Substitutions in a minibinder against a Planctomycetota nucleotidyltransferase domain-containing protein

An arginine in a target loop, flanked in the starting complex by aspartates and nonpolar side chains of the binder, is the most distinctive residue of this site. The target is a nucleotidyltransferase domain-containing protein from a Planctomycetota bacterium, and the binder is a helical miniprotein of 91 residues.

Target sequence, possibly one domain of the protein: MQNISSVNELLNELKERLAATYGDRLDAVVLFGSEVRGDARADSDIDLLVVLRGPMDDYGIELERSLAAVYPVALRVERRVSVKLLGRRDYEQGDSPLVREVRRTGVAA

Starting binder: MKKLKKKIEEKLEAIEDLSEKAQIYIELLEGFKENKKFRRIRKKLQKSLKKMQEVKDNPKDDEDTLKELREIIFKAIDLIDLAENLYDKNQ

The site runs along the target helix bearing Tyr59, Glu64, Leu67, Tyr71 and Leu75, and into the loops holding Asp58, Glu78 and Arg80. The binder's third helix covers most of it, while its second helix reaches target Asp58 and Glu64. All structures and effects described here come from computation, and none has been confirmed by experiment. Each mutant is made from and compared with the best design so far, called the template. Substitutions always refer to the binder.

Phe74→Asn + Asp78→Gln is predicted to be severely damaging. In the template, Phe74 of the third helix lies against target Ala74, Leu75, Glu78, Arg79 and Arg80. Binder Asp78, a turn away, touches target Leu67, hydrogen bonds to Tyr71 and forms a salt bridge with Arg80. The mutant gives up an aromatic ring and a negative charge together and cannot be placed reliably on the target. Either loss could be responsible, and the template stays.

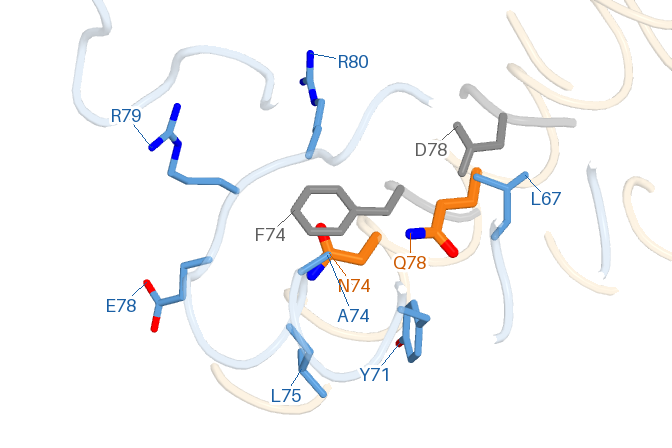
Phe74→Asn + Asp78→Gln near target Tyr71, Leu75 and Arg80, with old side chains in gray, new ones in orange and target residues in blue. Dashes in these pictures mark polar contacts in a single prediction; some don't hold up in repeat predictions, and the text doesn't count them.

With Lys44→Gln + Leu82→Arg, the modelled interaction gets much weaker. Lys44, in the second helix, forms a salt bridge with target Glu64, and Leu82, in the third, rests against target Gly60 and Glu64. No dependable binding arrangement emerges for the mutant. Glutamine cannot supply the ion pair and arginine may fit poorly in the leucine's place, but their effects cannot be separated. Neither is kept.

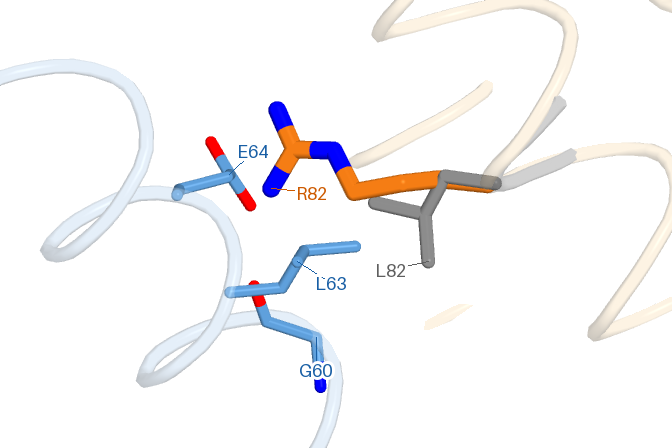
Lys44→Gln + Leu82→Arg laid onto the template's pose, showing position 82 with target Gly60, Leu63 and Glu64.

Asn85→Tyr has a positive predicted effect. The asparagine, near the end of the third helix, has no consistent partner, whereas the tyrosine reaches target Tyr59. Binder Leu82 also gains contact with target Leu63. The larger aromatic side chain probably extends the buried surface at this end of the site. This mutant becomes the template.

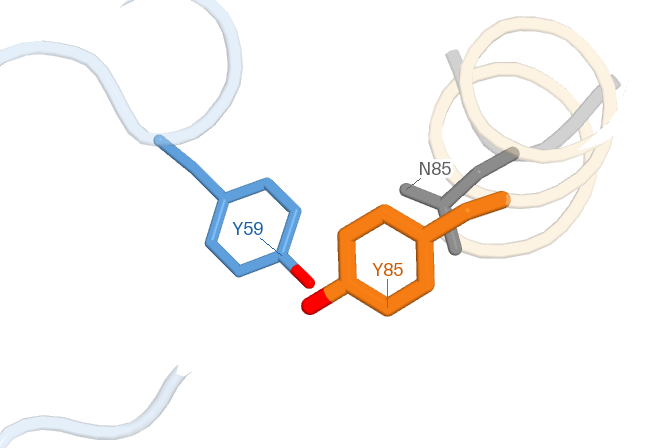
Asn85→Tyr beside target Tyr59.

Lys37→Glu is predicted to be tolerated, with no real gain or loss. The lysine, in the second helix, leans against target Asp58. Glutamate puts a like charge near that residue but hydrogen bonds to the backbone of target Gly60, and binder Asp78 loses some contact with target Tyr71. The new bond may offset the repulsion. The template keeps Lys37.

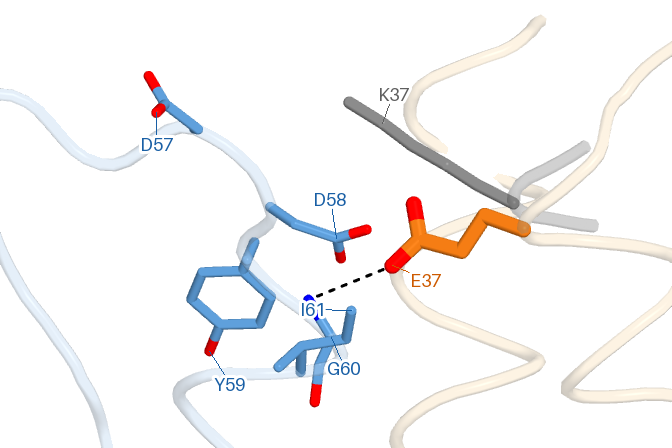
Lys37→Glu with the target stretch from Asp57 to Ile61.

For Arg40→Glu, the predicted effect is strongly negative. Arg40, also in the second helix, forms a salt bridge with target Glu64, while the glutamate finds no lasting contact. Binder Lys44 sits less snugly against Glu64, and Leu82 loses touch with target Tyr59. A new salt bridge from binder Lys37 to target Asp58 does not compensate. The acidic surface around Glu64 appears to favor a positive partner here, and Arg40 is retained.

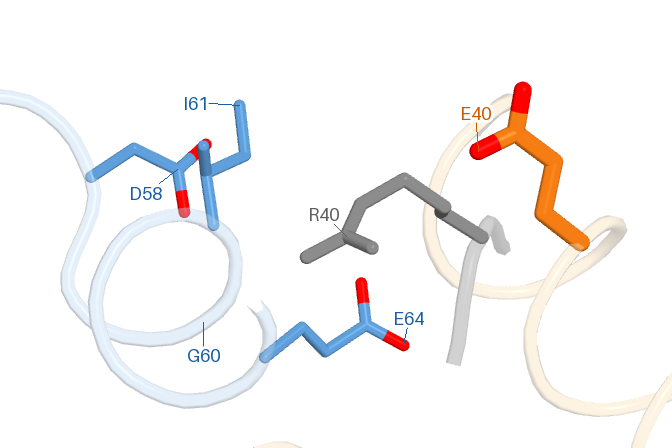
Arg40→Glu facing target Asp58, Gly60, Ile61 and Glu64.

The modelled interaction gets stronger with Arg70→Met + Asp81→Glu, both in the third helix. Methionine still lies against target Glu78 but gives up the arginine's salt bridge to it. Glu81 keeps the aspartate's salt bridge to target Arg80, using a longer side chain. Binder Phe74 loses contact with target Glu78, and binder Asp78 sits less closely against target Tyr71. These contacts do not explain the gain, and neither substitution can be credited alone. Both enter the template.

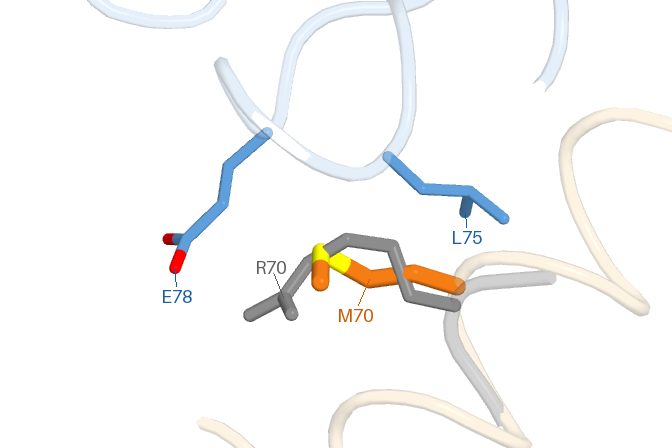
Arg70→Met + Asp81→Glu, showing position 70 with target Leu75 and Glu78.

Asp78→Met is predicted to be highly damaging. Methionine could in principle cover target Leu67, but it cannot reproduce the aspartate's hydrogen bond to target Tyr71 or its salt bridge to Arg80, and the model finds no convincing complex. This single substitution isolates position 78 and suggests that a compact carboxylate suits it far better than a longer nonpolar chain. Asp78 stays.

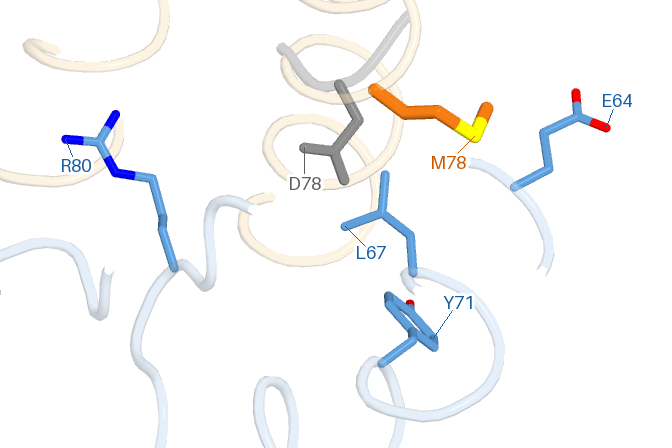
Asp78→Met among target Glu64, Leu67, Tyr71 and Arg80.

Lys67→His leaves the modelled interaction essentially unchanged. The lysine, early in the third helix, hydrogen bonds to the backbone of target Leu75, and the histidine bonds to target Glu78 instead. Binder Glu63 also comes near the like charge of Glu78. One polar contact seems to serve about as well as another at this edge, and the template is unaltered.

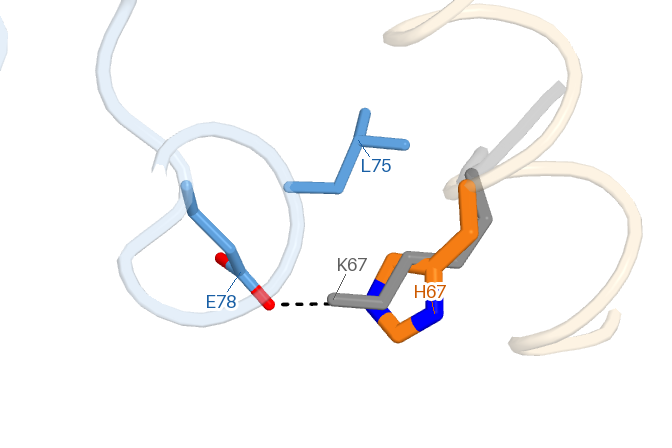
Lys67→His next to target Leu75 and Glu78.

The predicted effect of Leu4→Thr is neutral. This position lies in the first helix, and neither side chain makes regular contact with the target. Binder Met70 picks up contact with target Leu75, but with no evident benefit. The substitution is not carried forward.

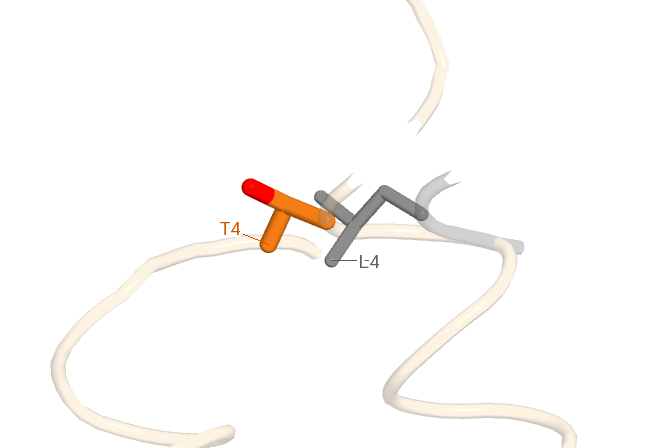
Leu4→Thr, with no target residue near enough to be drawn.

With Glu81→Ile, the modelled interaction gets weaker. The glutamate's salt bridge to target Arg80 gives way to a glancing contact, and binder Leu82 no longer meets target Tyr59. A branched hydrocarbon cannot hydrogen bond to the arginine's charged tip, which probably accounts for the decline. Glu81 remains in the template.

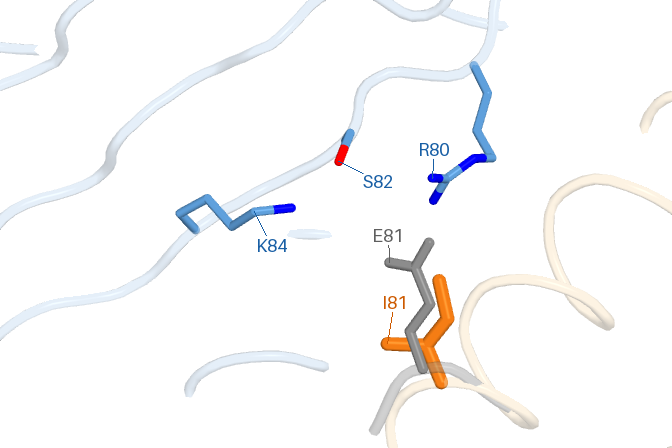
Glu81→Ile near target Arg80, Ser82 and Lys84.

Glu71→Leu is predicted to be advantageous. The glutamate, in the third helix, rests against target Leu75 without a salt bridge, whereas leucine contacts both Leu75 and target Tyr71. Its binder neighbors also gain contacts, Met70 with target Leu75 and Phe74 with target Tyr71, although binder Glu63 approaches the like charge of target Glu78. Replacing a carboxylate over this nonpolar patch likely allows a more continuous hydrophobic cluster. The mutant is the new template.

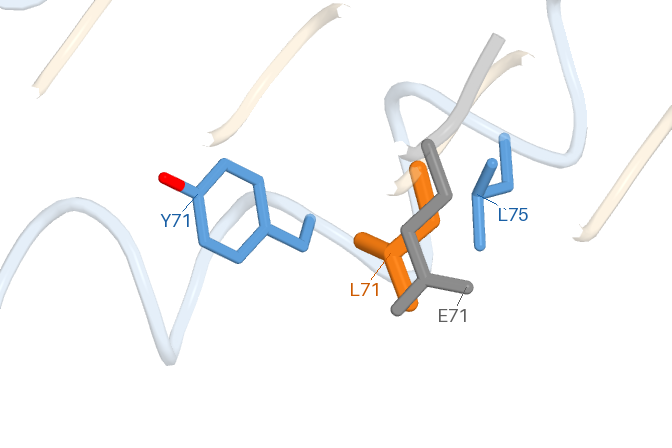
Glu71→Leu with target Tyr71 and Leu75.

Arg42→Leu makes no appreciable difference to the modelled interaction. Although it belongs to the second helix, position 42 does not engage the target with either side chain, which fits the result. Binder Arg40 adds a contact with target Ile61 to little effect. The template keeps Arg42.

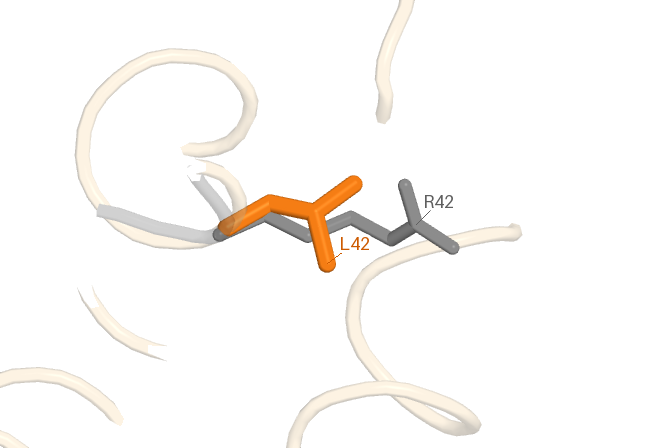
Arg42→Leu, with no target residue close enough to appear.

Phe74→Lys has a large negative predicted effect. The template's ring is surrounded by target Tyr71, Ala74, Leu75, Arg79 and Arg80, and with lysine the binder has no well-defined position on the target. A flexible chain probably fills this space poorly, and its positive charge would lie close to the target arginines. Phe74 is retained.

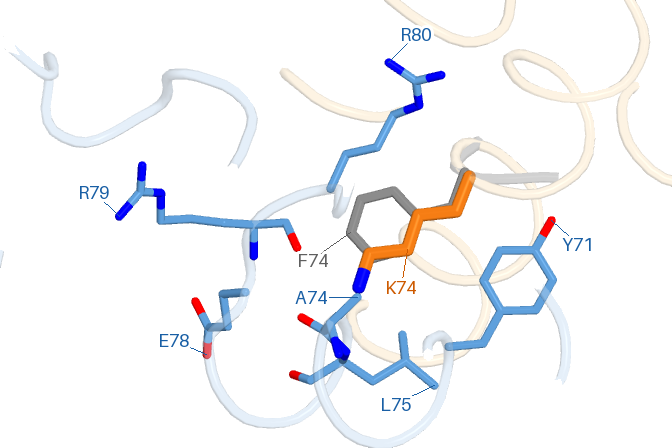
Phe74→Lys laid onto the template's pose, among target Tyr71, Ala74, Leu75, Glu78, Arg79 and Arg80.

Glu81→Gln is predicted to be tolerated, performing about as well as the template. The salt bridge to target Arg80 becomes a hydrogen bond. Set beside the isoleucine result, this suggests that position 81 needs a polar partner for the arginine more than it needs a full negative charge. With no gain, Glu81 stays.

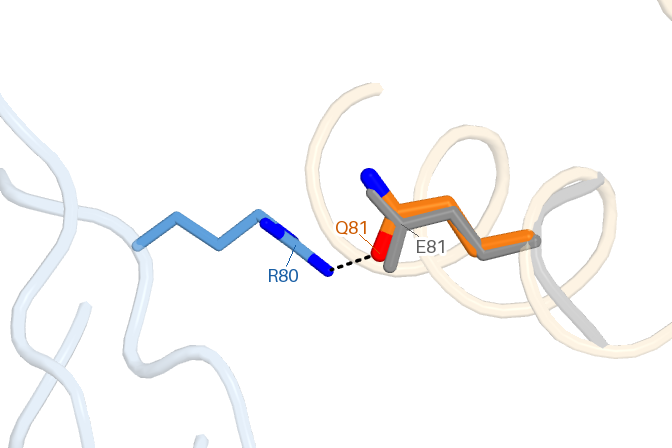
Glu81→Gln beside target Arg80.

After Ile77→Leu, the modelled interaction is about as strong as before. Both side chains lie against target Arg80 from the third helix. They are equally large and nonpolar, so the position of the branch appears to matter little. The template keeps isoleucine.

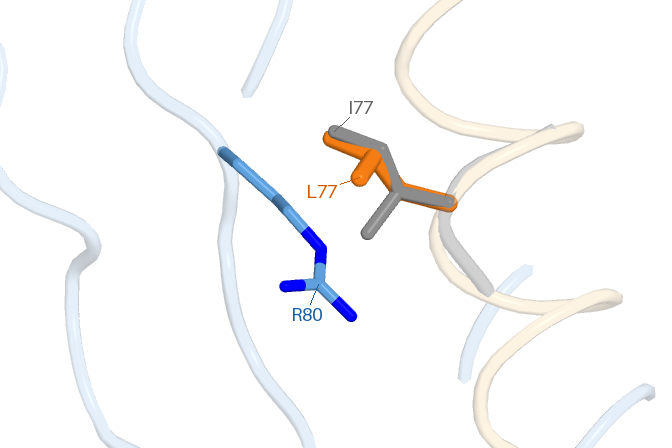
Ile77→Leu alongside target Arg80.

For Lys67→Glu, the predicted effect is negligible. In the current template, the lysine hydrogen bonds to the backbone of target Leu75 and forms a salt bridge with target Glu78. Glutamate does neither and simply rests against Leu75, while binder Glu63 is no longer near Glu78. Since lysine, histidine and glutamate fare alike, the polar contacts at this position probably contribute little overall. Lys67 remains.

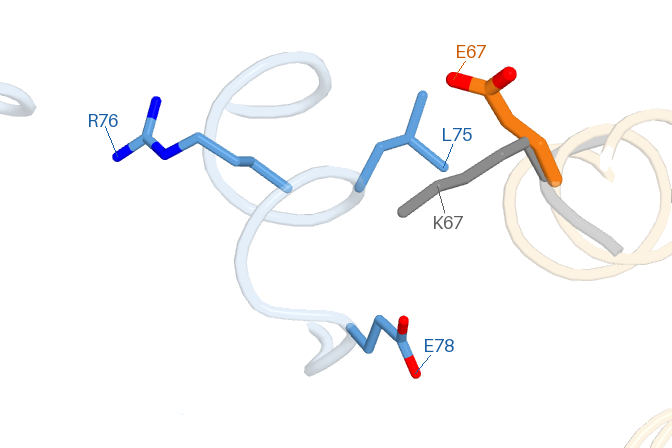
Lys67→Glu near target Leu75, Arg76 and Glu78.

The modelled interaction gets far weaker with Phe74→Met + Lys75→Ala. Methionine touches target Leu67 and Ala74 but loses the ring's contacts with Tyr71, Leu75, Arg79 and Arg80. Binder Lys75 lies along target Tyr71, whereas alanine only grazes target Leu67. Binder Lys67 also loses its backbone hydrogen bond, and Glu63 moves away from target Glu78. The result agrees with the other replacements of Phe74, though shortening Lys75 may contribute too. Neither substitution is adopted.

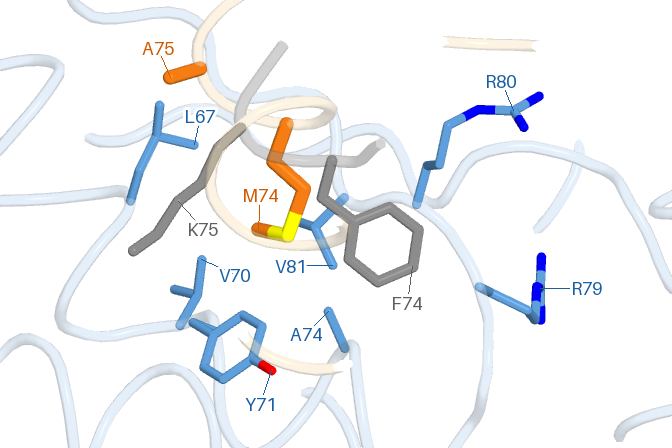
Phe74→Met + Lys75→Ala with target Leu67, Tyr71, Ala74, Arg79, Arg80 and their neighbors.

The best design overall carries Arg70→Met + Glu71→Leu + Asp81→Glu + Asn85→Tyr. Its modelled interaction is much stronger than that of the starting binder, and its interface is predicted with confidence.

Final binder: MKKLKKKIEEKLEAIEDLSEKAQIYIELLEGFKENKKFRRIRKKLQKSLKKMQEVKDNPKDDEDTLKELMLIIFKAIDLIELAEYLYDKNQ

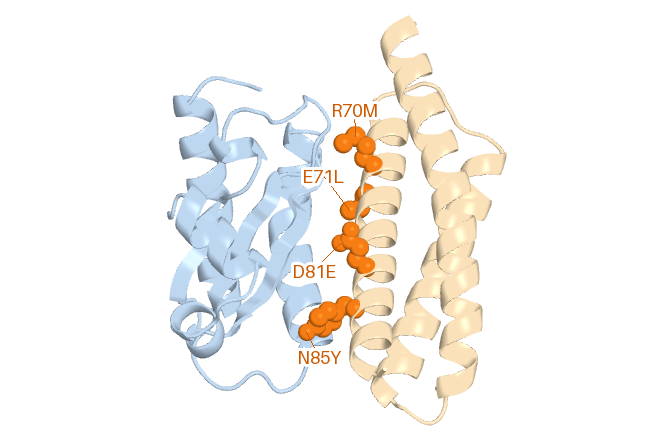
The whole final complex, with the target in pale blue, the binder in pale orange and side chains that differ from the start as orange spheres.

The predictions favor a binder that combines nonpolar coverage with a few well-placed charges. Binder Phe74 supplies an aromatic ring between target Tyr71, Leu75 and Arg80, binder Asp78 a carboxylate linking target Tyr71 and Arg80, and binder Arg40 a positive partner for target Glu64. Around these, the model prefers leucine at binder position 71, over target Tyr71 and Leu75, and tyrosine at position 85, against target Tyr59. Target Arg80 is well served by glutamate or glutamine at binder position 81 and by isoleucine or leucine at 77. Met70 is favored only as tested, together with Glu81. Binder Lys44, Lys75 and Leu82 are prudent to keep, though each was changed only within a pair, while positions 4, 37, 42 and 67 accept the alternatives tried. The changes predicted to weaken binding, and so to be avoided, are removing the ring at 74, placing a nonpolar side chain at 78 or 81, and reversing the charge at 40.